# Substitutions in a minibinder against a pierisin-like protein

The target is a pierisin-like domain-containing protein from Streptomycetaceae.

Target sequence: MAGGTSVLVHNSGGEGCTIPETVYRGDGRPPAEIRNAGGFRPQDPSSSRSLLDYASDIRNHSRFVGTSKSADIAAIYFGGREGYVYEITGAPGGIDVNEELGNQSPSPHEKEIAFDGGIPWEYVTRVWQKDEWGEVDFEYDEPIWERE

Starting binder sequence: SKKRSLLKKLLVKEFFELAEKNNVKPYDRHDDDYDYEDVDLKEYKKFREIMAFFFDLLEYLLDKFEDIDDEEEAAEILEKEIKELIEKLRKKQ

In silico complex, binder last:
């Protein structure tokens, strides 16, 4: 934890807060664009919006970048019907929105892991292009980009 | 399996076609290219309920039915349940 920041951390020892190693983000922007930006940058890095305000609002001008625990949800819901699904592994600072907000979580179906300050490109491990229906067959479709 | 993956793809397609046919406006709070300055919050909340229900229904249908060979029966249930929810939410004004 970078002392004094609003970054939330999980306690693996007793609270049941478990952040999965791998998360997924659907996004309309191609990998060359995301890589050239240095990763998924928050729309407003200096925002003071709370996690609850961010999660409750359709507008995403905040410090947070959203992902899903579910590859299918990331494909179907994030980034519309066209675009890409990004596999992200080992990125620091993930917050399980449903666990953090409990019954106040407004969109529990997203199964969201939110990243305060964004996600550096170095944690993106694979990228798929969505098919004509906005889907990816993660077992059989070849990624269009894969780290190393 | 590939047949099960194909059933999923077709049910997702059916859902979005059904939503469009019934004039359900889609929202994506994670779309960094889109500015939702003038959003009708009541319509956005209806969309959230529809999406939450759809993902639950999709899981149910994929557990109930084996693969694409069951698509017609699965799609029939999907259509019935989603249309009923849309009508219910529109009566809640």
């Amino acid at each position: 934890m970078a002392g004094g920041t609003s970054v939330l951390v999980h306690n693996s020892g007793g609270e049941g807060c478990t952040i999965p190693e791998t998360v997924y983000r659907g996004d309309g922007r191609p990998p060359a664009e995301i890589r050239n930006a240095g990763g998924f940058r928050p729309q407003d890095p200096s925002s003071s919006r709370s996690l609850l305000d961010y999660a409750s609002d359709i507008r995403n001008h905040s410090r947070f970048v959203g992902t899903s625990k579910s590859a299918d949800i990331a494909a179907i819901y994030f980034g519309g019907r066209e675009g890409y699904v990004y596999e992200i592994t080992g990125a620091p600072g993930g917050i399980d929105v449903n666990e953090e907000l409990g019954n106040q979580s407004p969109s529990p179906h997203e199964k969201e892991i939110a990243f305060d300050g964004g996600i550096p490109w170095e944690y993106v491990t694979r990228v798929w292009q969505k098919d004509e229906w906005g889907e990816v067959d993660f077992e059989y479709d070849e990624p269009i980009w894969e780290r190393e | 399996s590939k047949k099960r993956s194909l059933l999923k793809k077709l049910l997702v397609k059916e859902f979005f076609e059904l939503a469009e046919k019934n004039n359900v406006k889609p929202y994506d709070r994670h779309d960094d290219d889109y500015d939702y300055e003038d959003v009708d919050l009541k319509e956005y909340k209806k969309f959230r309920e529809i999406m939450a229900f759809f993902f639950d229904l999709l899981e149910y249908l994929l557990d109930k039915f084996e693969d694409i060979d069951d698509e017609e029966e699965a799609a029939e249930i999907l259509e019935k349940e989603i249309k009923e929810l849309i009508e219910k939410l529109r009566k809640k004004q």

All structures and outcomes here are computed predictions, with nothing measured in a lab.

1. What does F47L/R48Y, in the binder's second helix, do to the starting design? It is predicted to be strongly damaging. Leu47 still touches the target's Tyr77, while Tyr48 trades the arginine's contact with target Pro106 for Tyr77, Ser107, His109 and Glu110. The binder shifts, perhaps to fit the rigid ring, and its Lys9 loses a salt bridge to target Asp131. The starting design remains the template, the best design so far, on which each variant is built.

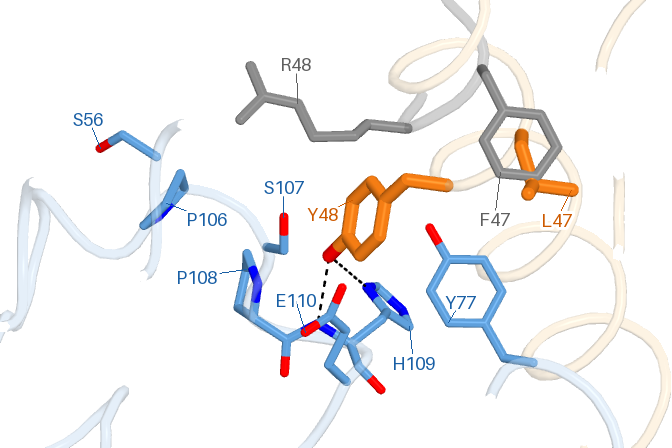
F47L/R48Y near target Tyr77, Pro106 and His109, with old side chains gray, new ones orange and target residues blue. Each close-up shows one of several predicted models, with close polar atoms joined by dashes; only those that persist from model to model count as bonds in the text.

2. How does F16Y/R48M, with one substitution in each of the first two helices, compare? The pair is predicted to be tolerated, and the template stays. Tyr16 keeps the phenylalanine's contact with target Ile76, adds a hydrogen bond to its backbone and reaches Trp133. Binder Met48 lies against the target's Tyr77 and His109 instead of Pro106. Keeping a ring at 16 and a flexible chain at 48 may explain why little changes.

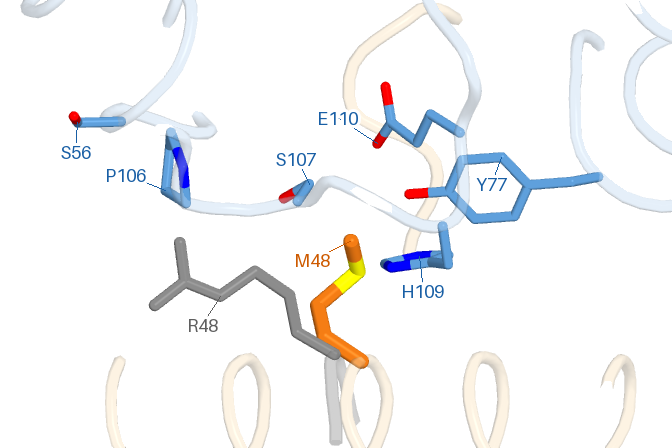
R48M beside target Tyr77, Pro106 and His109.

3. What follows from K9E/V12I in the first helix? The modelled interface deteriorates, and the variant is dropped. Binder Lys9 forms a salt bridge with target Asp131, whereas Glu9 puts two negative charges together. Ile12 touches the target's Ile76 and Glu135 just as valine does, so the charge reversal is the likelier cause, although it is not tested alone.

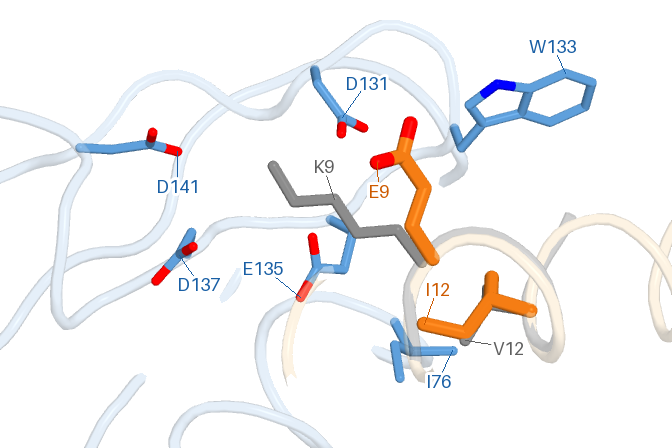
K9E/V12I with target Ile76, Asp131, Trp133 and Glu135.

4. How does the binder fare with F16I/L58F? This variant is predicted to be very damaging. At position 16, isoleucine gives up the ring's contact with target Ile76 and touches Arg81. In the second helix, Phe58 reaches that same Ile76, where leucine has no steady contact. The new ring may be a poor replacement for the lost one, or may itself crowd the site.

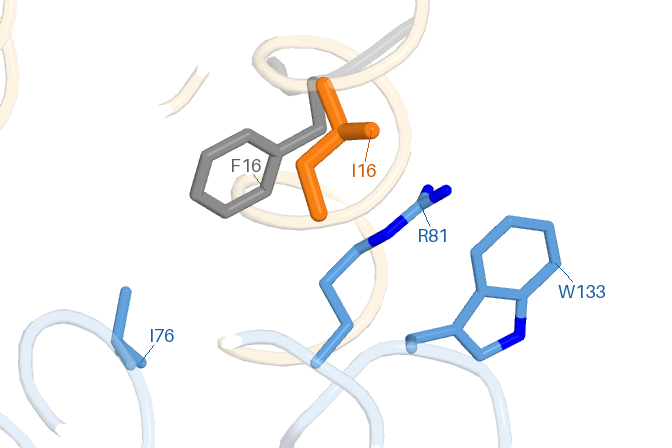
F16I among target Ile76, Arg81 and Trp133.

5. What is the effect of V12H/K13Y, at neighbouring positions in the first helix? The modelled interface deteriorates sharply. His12 still touches target Ile76, but exchanges Glu135 for Gly134 and a hydrogen bond to the Trp133 backbone. Tyr13 rests on target Trp133, as lysine does. Binder Phe16 loses its contact with Ile76, suggesting that the bulkier pair disturbs the fit of this helix.

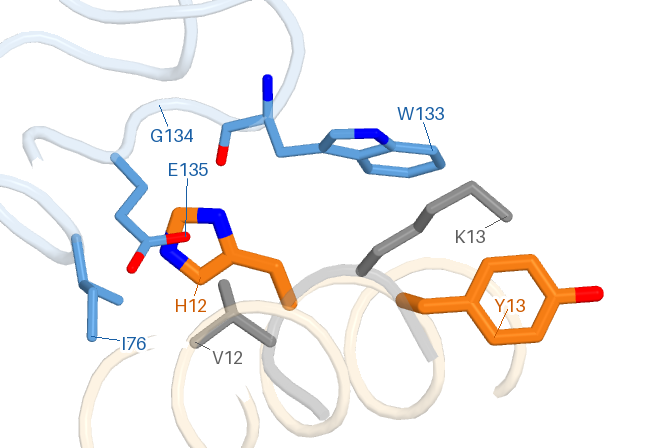
V12H/K13Y facing target Ile76, Trp133, Gly134 and Glu135.

6. What happens when A52G removes a methyl group from the second helix? The substitution is predicted to be advantageous, and this variant becomes the template. Ala52 sits against target His109, which Gly52 only grazes, and binder Arg48 gains a contact with target Ser107. Glycine usually costs a helix some stability, but here the extra room may let the helix settle better against the target.

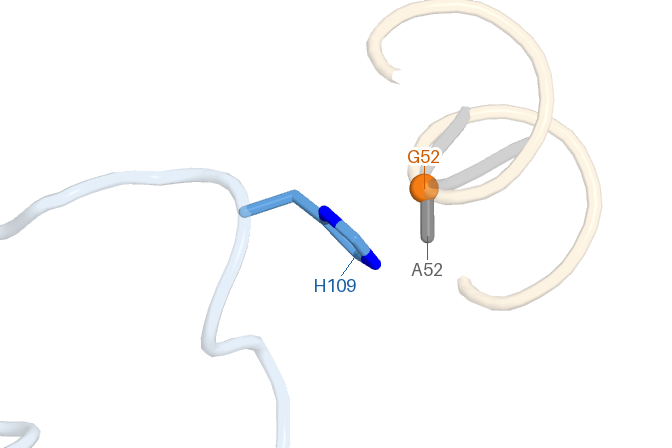
A52G opposite target His109.

7. With Gly52 in place, what does R48M/F55V do? It is predicted to be damaging. Met48 touches target Tyr77 but loses the arginine's contacts with Pro106 and Ser107, including a hydrogen bond. Binder Phe55 spans the target's Ile73, Ile76 and Tyr77, while valine reaches only Ile73 and His109. Since Met48 is tolerated in variant 2, suspicion falls mainly on the poorer coverage of this hydrophobic patch.

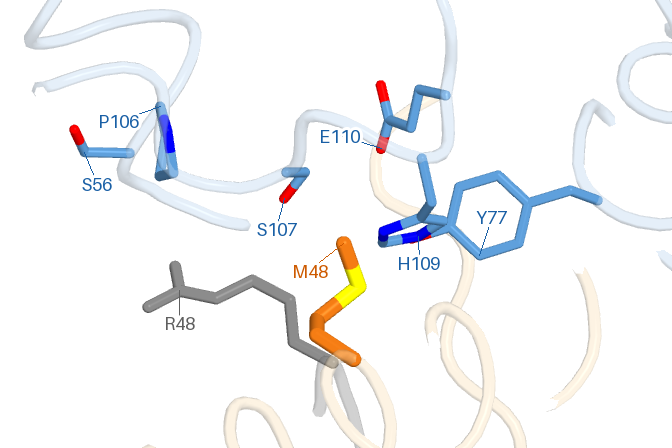
R48M with target Tyr77, Pro106 and Ser107.

8. How does the template respond to S5R/L58A? The modelled interface deteriorates markedly. In the first helix, Arg5 replaces serine's hydrogen bond to target Asp137 with a salt bridge, while in the second, Ala58 loses leucine's faint contact with target Ile76. Binder Lys2 also comes away from target Tyr140. The arginine may displace its helix, or the alanine may weaken the binder's own packing.

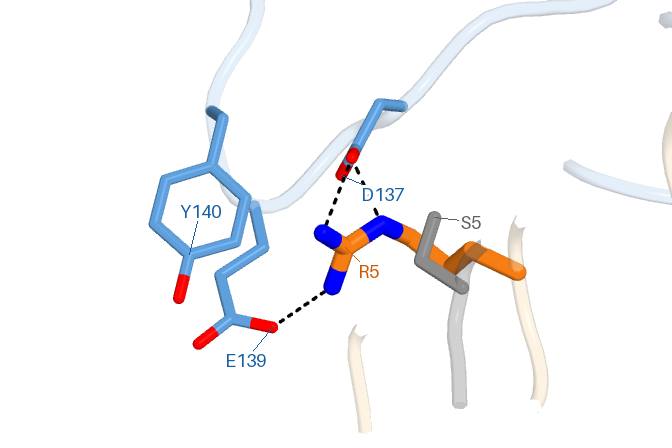
S5R near target Asp137, Glu139 and Tyr140.

9. What comes of D33H/F55V, which alters the binder's connecting loop and second helix? The pair is predicted to be highly damaging. Asp33 only brushes target Arg29, and His33 has no steady partner. Val55 again gives up the target's Ile76 and Tyr77, and binder Phe16 again loses Ile76. The repeated pattern suggests a need for a large side chain at 55, though removing a negative charge near Arg29 may contribute.

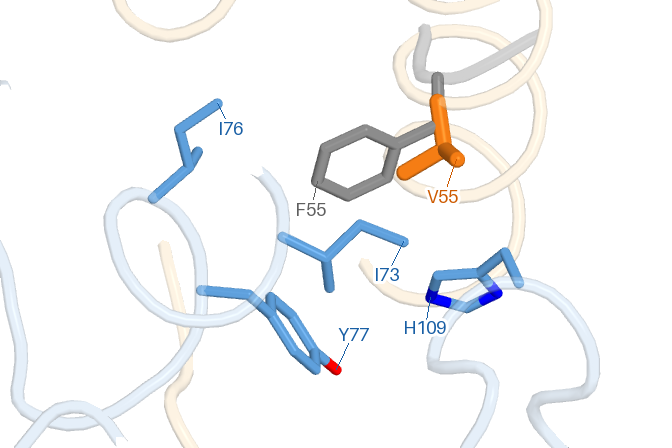
F55V with target Ile73, Ile76, Tyr77 and His109.

10. Does D32N, in the same loop, change the prediction? The modelled interface holds about level, so the template keeps Asp32. The aspartate forms salt bridges with the target's Arg25 and Arg29 but also lies near its acidic Asp27. Neutral asparagine hydrogen-bonds to Arg25 and touches Arg29 and Gln43. Lost attraction and relieved repulsion may roughly cancel.

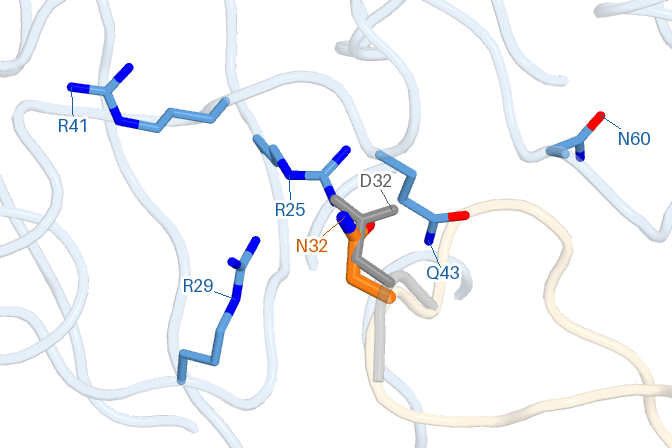
D32N among target Arg25, Arg29 and Gln43.

11. What is the result of F16D/D56L? The modelled interface deteriorates severely. Asp16 makes a salt bridge with target Arg81 but abandons the phenylalanine's packing against Ile76. In the second helix, Asp56 makes only glancing contact with target His109, and Leu56 has no steady partner. As in variant 4, losing the ring at 16 is a plausible cause, although a second substitution accompanies it both times.

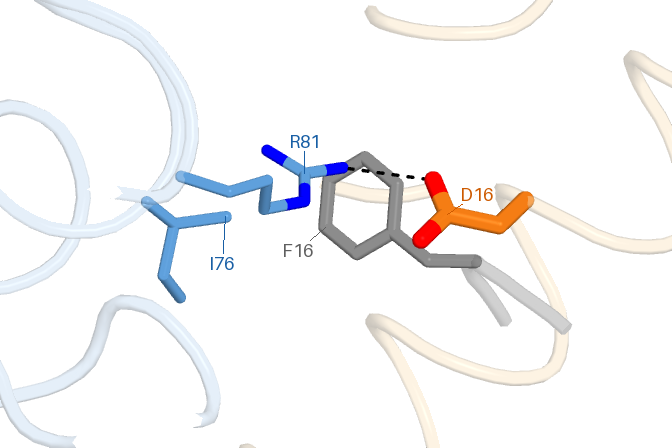
F16D beside target Ile76 and Arg81.

12. What does shortening a first-helix side chain with L6A do? It is predicted to be tolerated, and is not carried forward. Leu6 hardly reaches target Trp133, and alanine makes no lasting contact with the target. Some contacts elsewhere form and others break, in keeping with a peripheral position that contributes little.

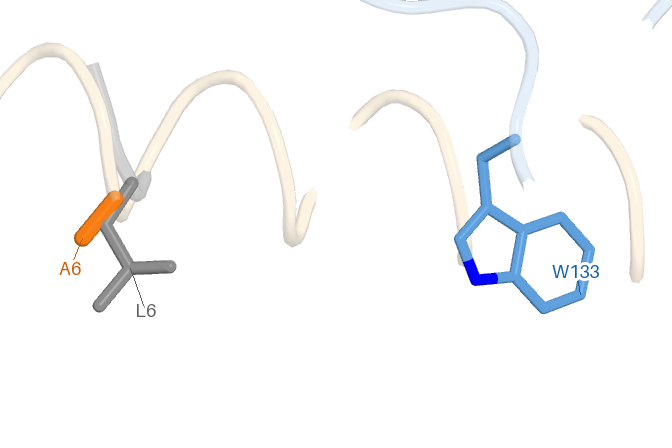
L6A near target Trp133.

13. How does D28H/R29P in the loop turn out? The modelled interface improves, and both substitutions join Gly52 in the template. Asp28 hydrogen-bonds to the target backbone at Gly79 and Gly80, whereas His28 bonds to it at Tyr77 and rests on Gly80. Pro29 gives up the arginine's salt bridges to target Glu110 and Glu112, but keeps Ile58, adds Tyr77 and forms a backbone-to-backbone hydrogen bond with Gly79. Proline may stiffen the loop in a shape that fits, though neither substitution can be credited alone.

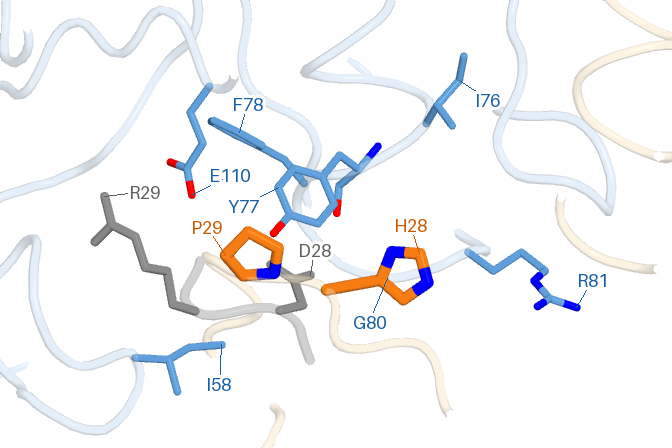
D28H/R29P with target Ile58, Tyr77, Phe78, Gly80 and Glu110.

14. On this template, what does K13W/L41K bring? It is predicted to be strongly damaging. Trp13 keeps the lysine's contact with target Trp133. In the second helix, Leu41 lies against the target's Asp57 and Arg59, while Lys41 forms a salt bridge with Asp57 and trades Arg59 for Ile58. Binder Lys8 and Lys9 both lose salt bridges to target Glu135, which may outweigh the new one, but the contacts do not show which substitution is responsible.

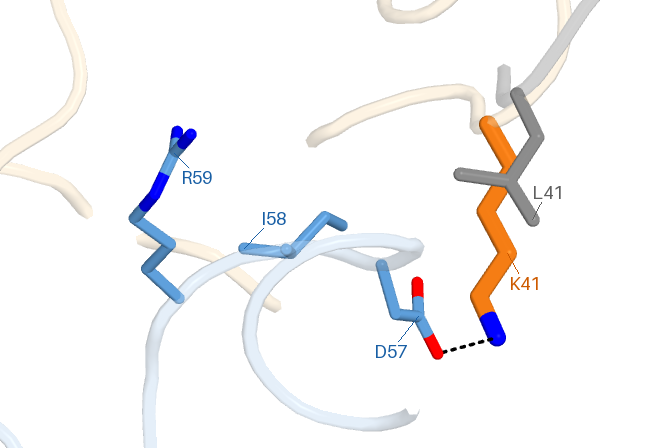
L41K alongside target Asp57, Ile58 and Arg59.

15. What about K2R, near the start of the first helix? The modelled interface is essentially unchanged, and the template stays. Both residues lie against target Tyr140 and hydrogen-bond to it through their own backbone, a role that either long, positive residue seems able to fill.

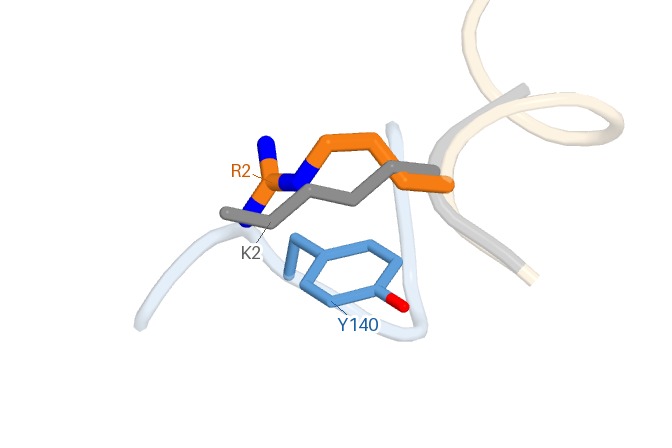
K2R beside target Tyr140.

16. How does a larger ring, introduced by F16W, affect the design? It is predicted to be tolerated, without displacing the template. Trp16 keeps the contacts with target Ile76 and Trp133, adding Arg81 and a hydrogen bond to the Trp133 backbone. Losses elsewhere, including the bond from binder His30 to target Glu110, may offset these gains. Together with Tyr16 in variant 2, this suggests that the site accepts several aromatic side chains.

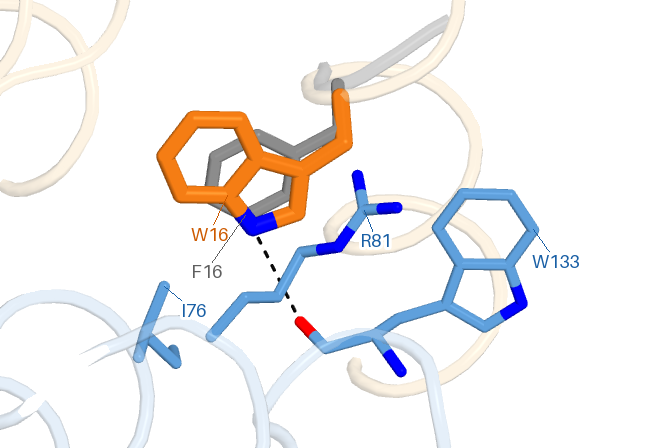
F16W among target Ile76, Arg81 and Trp133.

17. What happens when H30G removes a side chain from the loop? The modelled interface deteriorates, so His30 is retained. The histidine leans on target Phe78, hydrogen-bonds to Glu110 and uses its backbone to bond with Arg25. Glycine merely skims the target's Arg25, Asp27 and Gly79. The ring probably anchors the loop, and glycine may also make it too flexible.

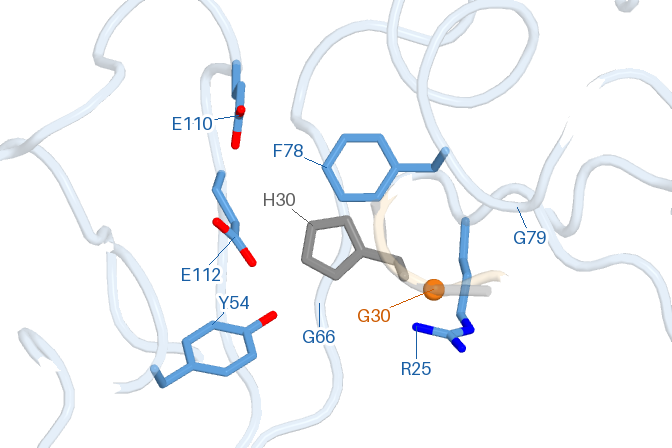
H30G with target Arg25, Phe78, Gly79 and Glu110.

18. What do K2R/F16W do in combination? Together they are predicted to be tolerated, leaving the template as it is. Arg2 still touches target Tyr140 but exchanges the backbone hydrogen bond for a salt bridge with Asp137. Trp16 repeats its contacts from variant 16, and binder His30 again loses its bond to target Glu110. These two individually neutral substitutions appear to rearrange contacts with no net benefit.

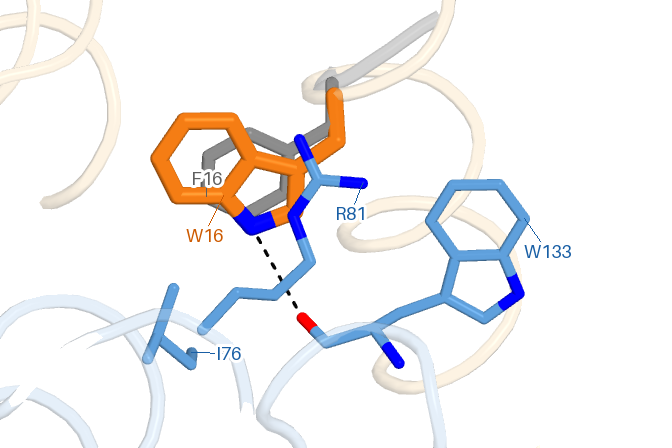
F16W, as part of K2R/F16W, with target Ile76, Arg81 and Trp133.

The best design is variant 13, which carries D28H/R29P/A52G. Its modelled interface is greatly improved over the start and is predicted with confidence.

Final binder sequence: SKKRSLLKKLLVKEFFELAEKNNVKPYHPHDDDYDYEDVDLKEYKKFREIMGFFFDLLEYLLDKFEDIDDEEEAAEILEKEIKELIEKLRKKQ

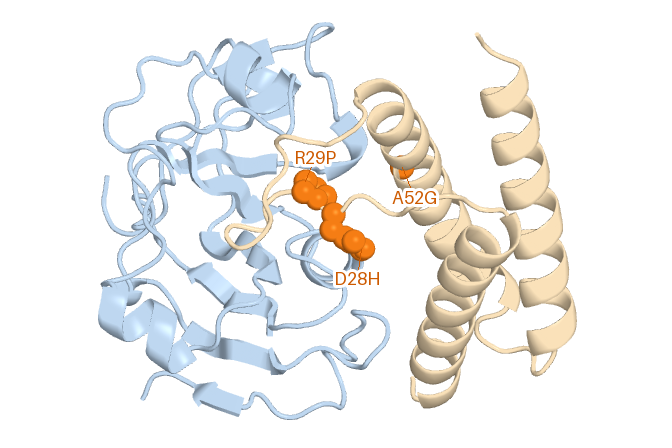
The final complex, with the target pale blue, the binder pale orange and the D28H/R29P/A52G substitutions as orange spheres.

The predictions favor a binder that covers the target's Ile73, Ile76 and Tyr77 with hydrophobic side chains: an aromatic ring at 16, a compact residue at 12, and Phe47, Met51 and Phe55. Beside this patch, binder Lys8 and Lys9 complement the target's acidic Asp72, Asp131 and Glu135, and a small polar Ser5 meets its Asp137. In the second helix, they favor a flexible side chain at 48 and glycine at 52, opposite target His109. In the loop, they favor the His28 and Pro29 pair along target Tyr77 to Gly80, histidine at 30, and aspartate or asparagine at 32.

The predictions argue against removing the binder's His30 side chain. Less directly, since the evidence comes from paired substitutions, they also discourage losing the rings at 16 or 55, placing an acid at 9, or putting bulky rings at 12 and 13. A new salt bridge is not enough to recommend a substitution, as variants that gain one at 5, 16 or 41 all have much poorer modelled interfaces.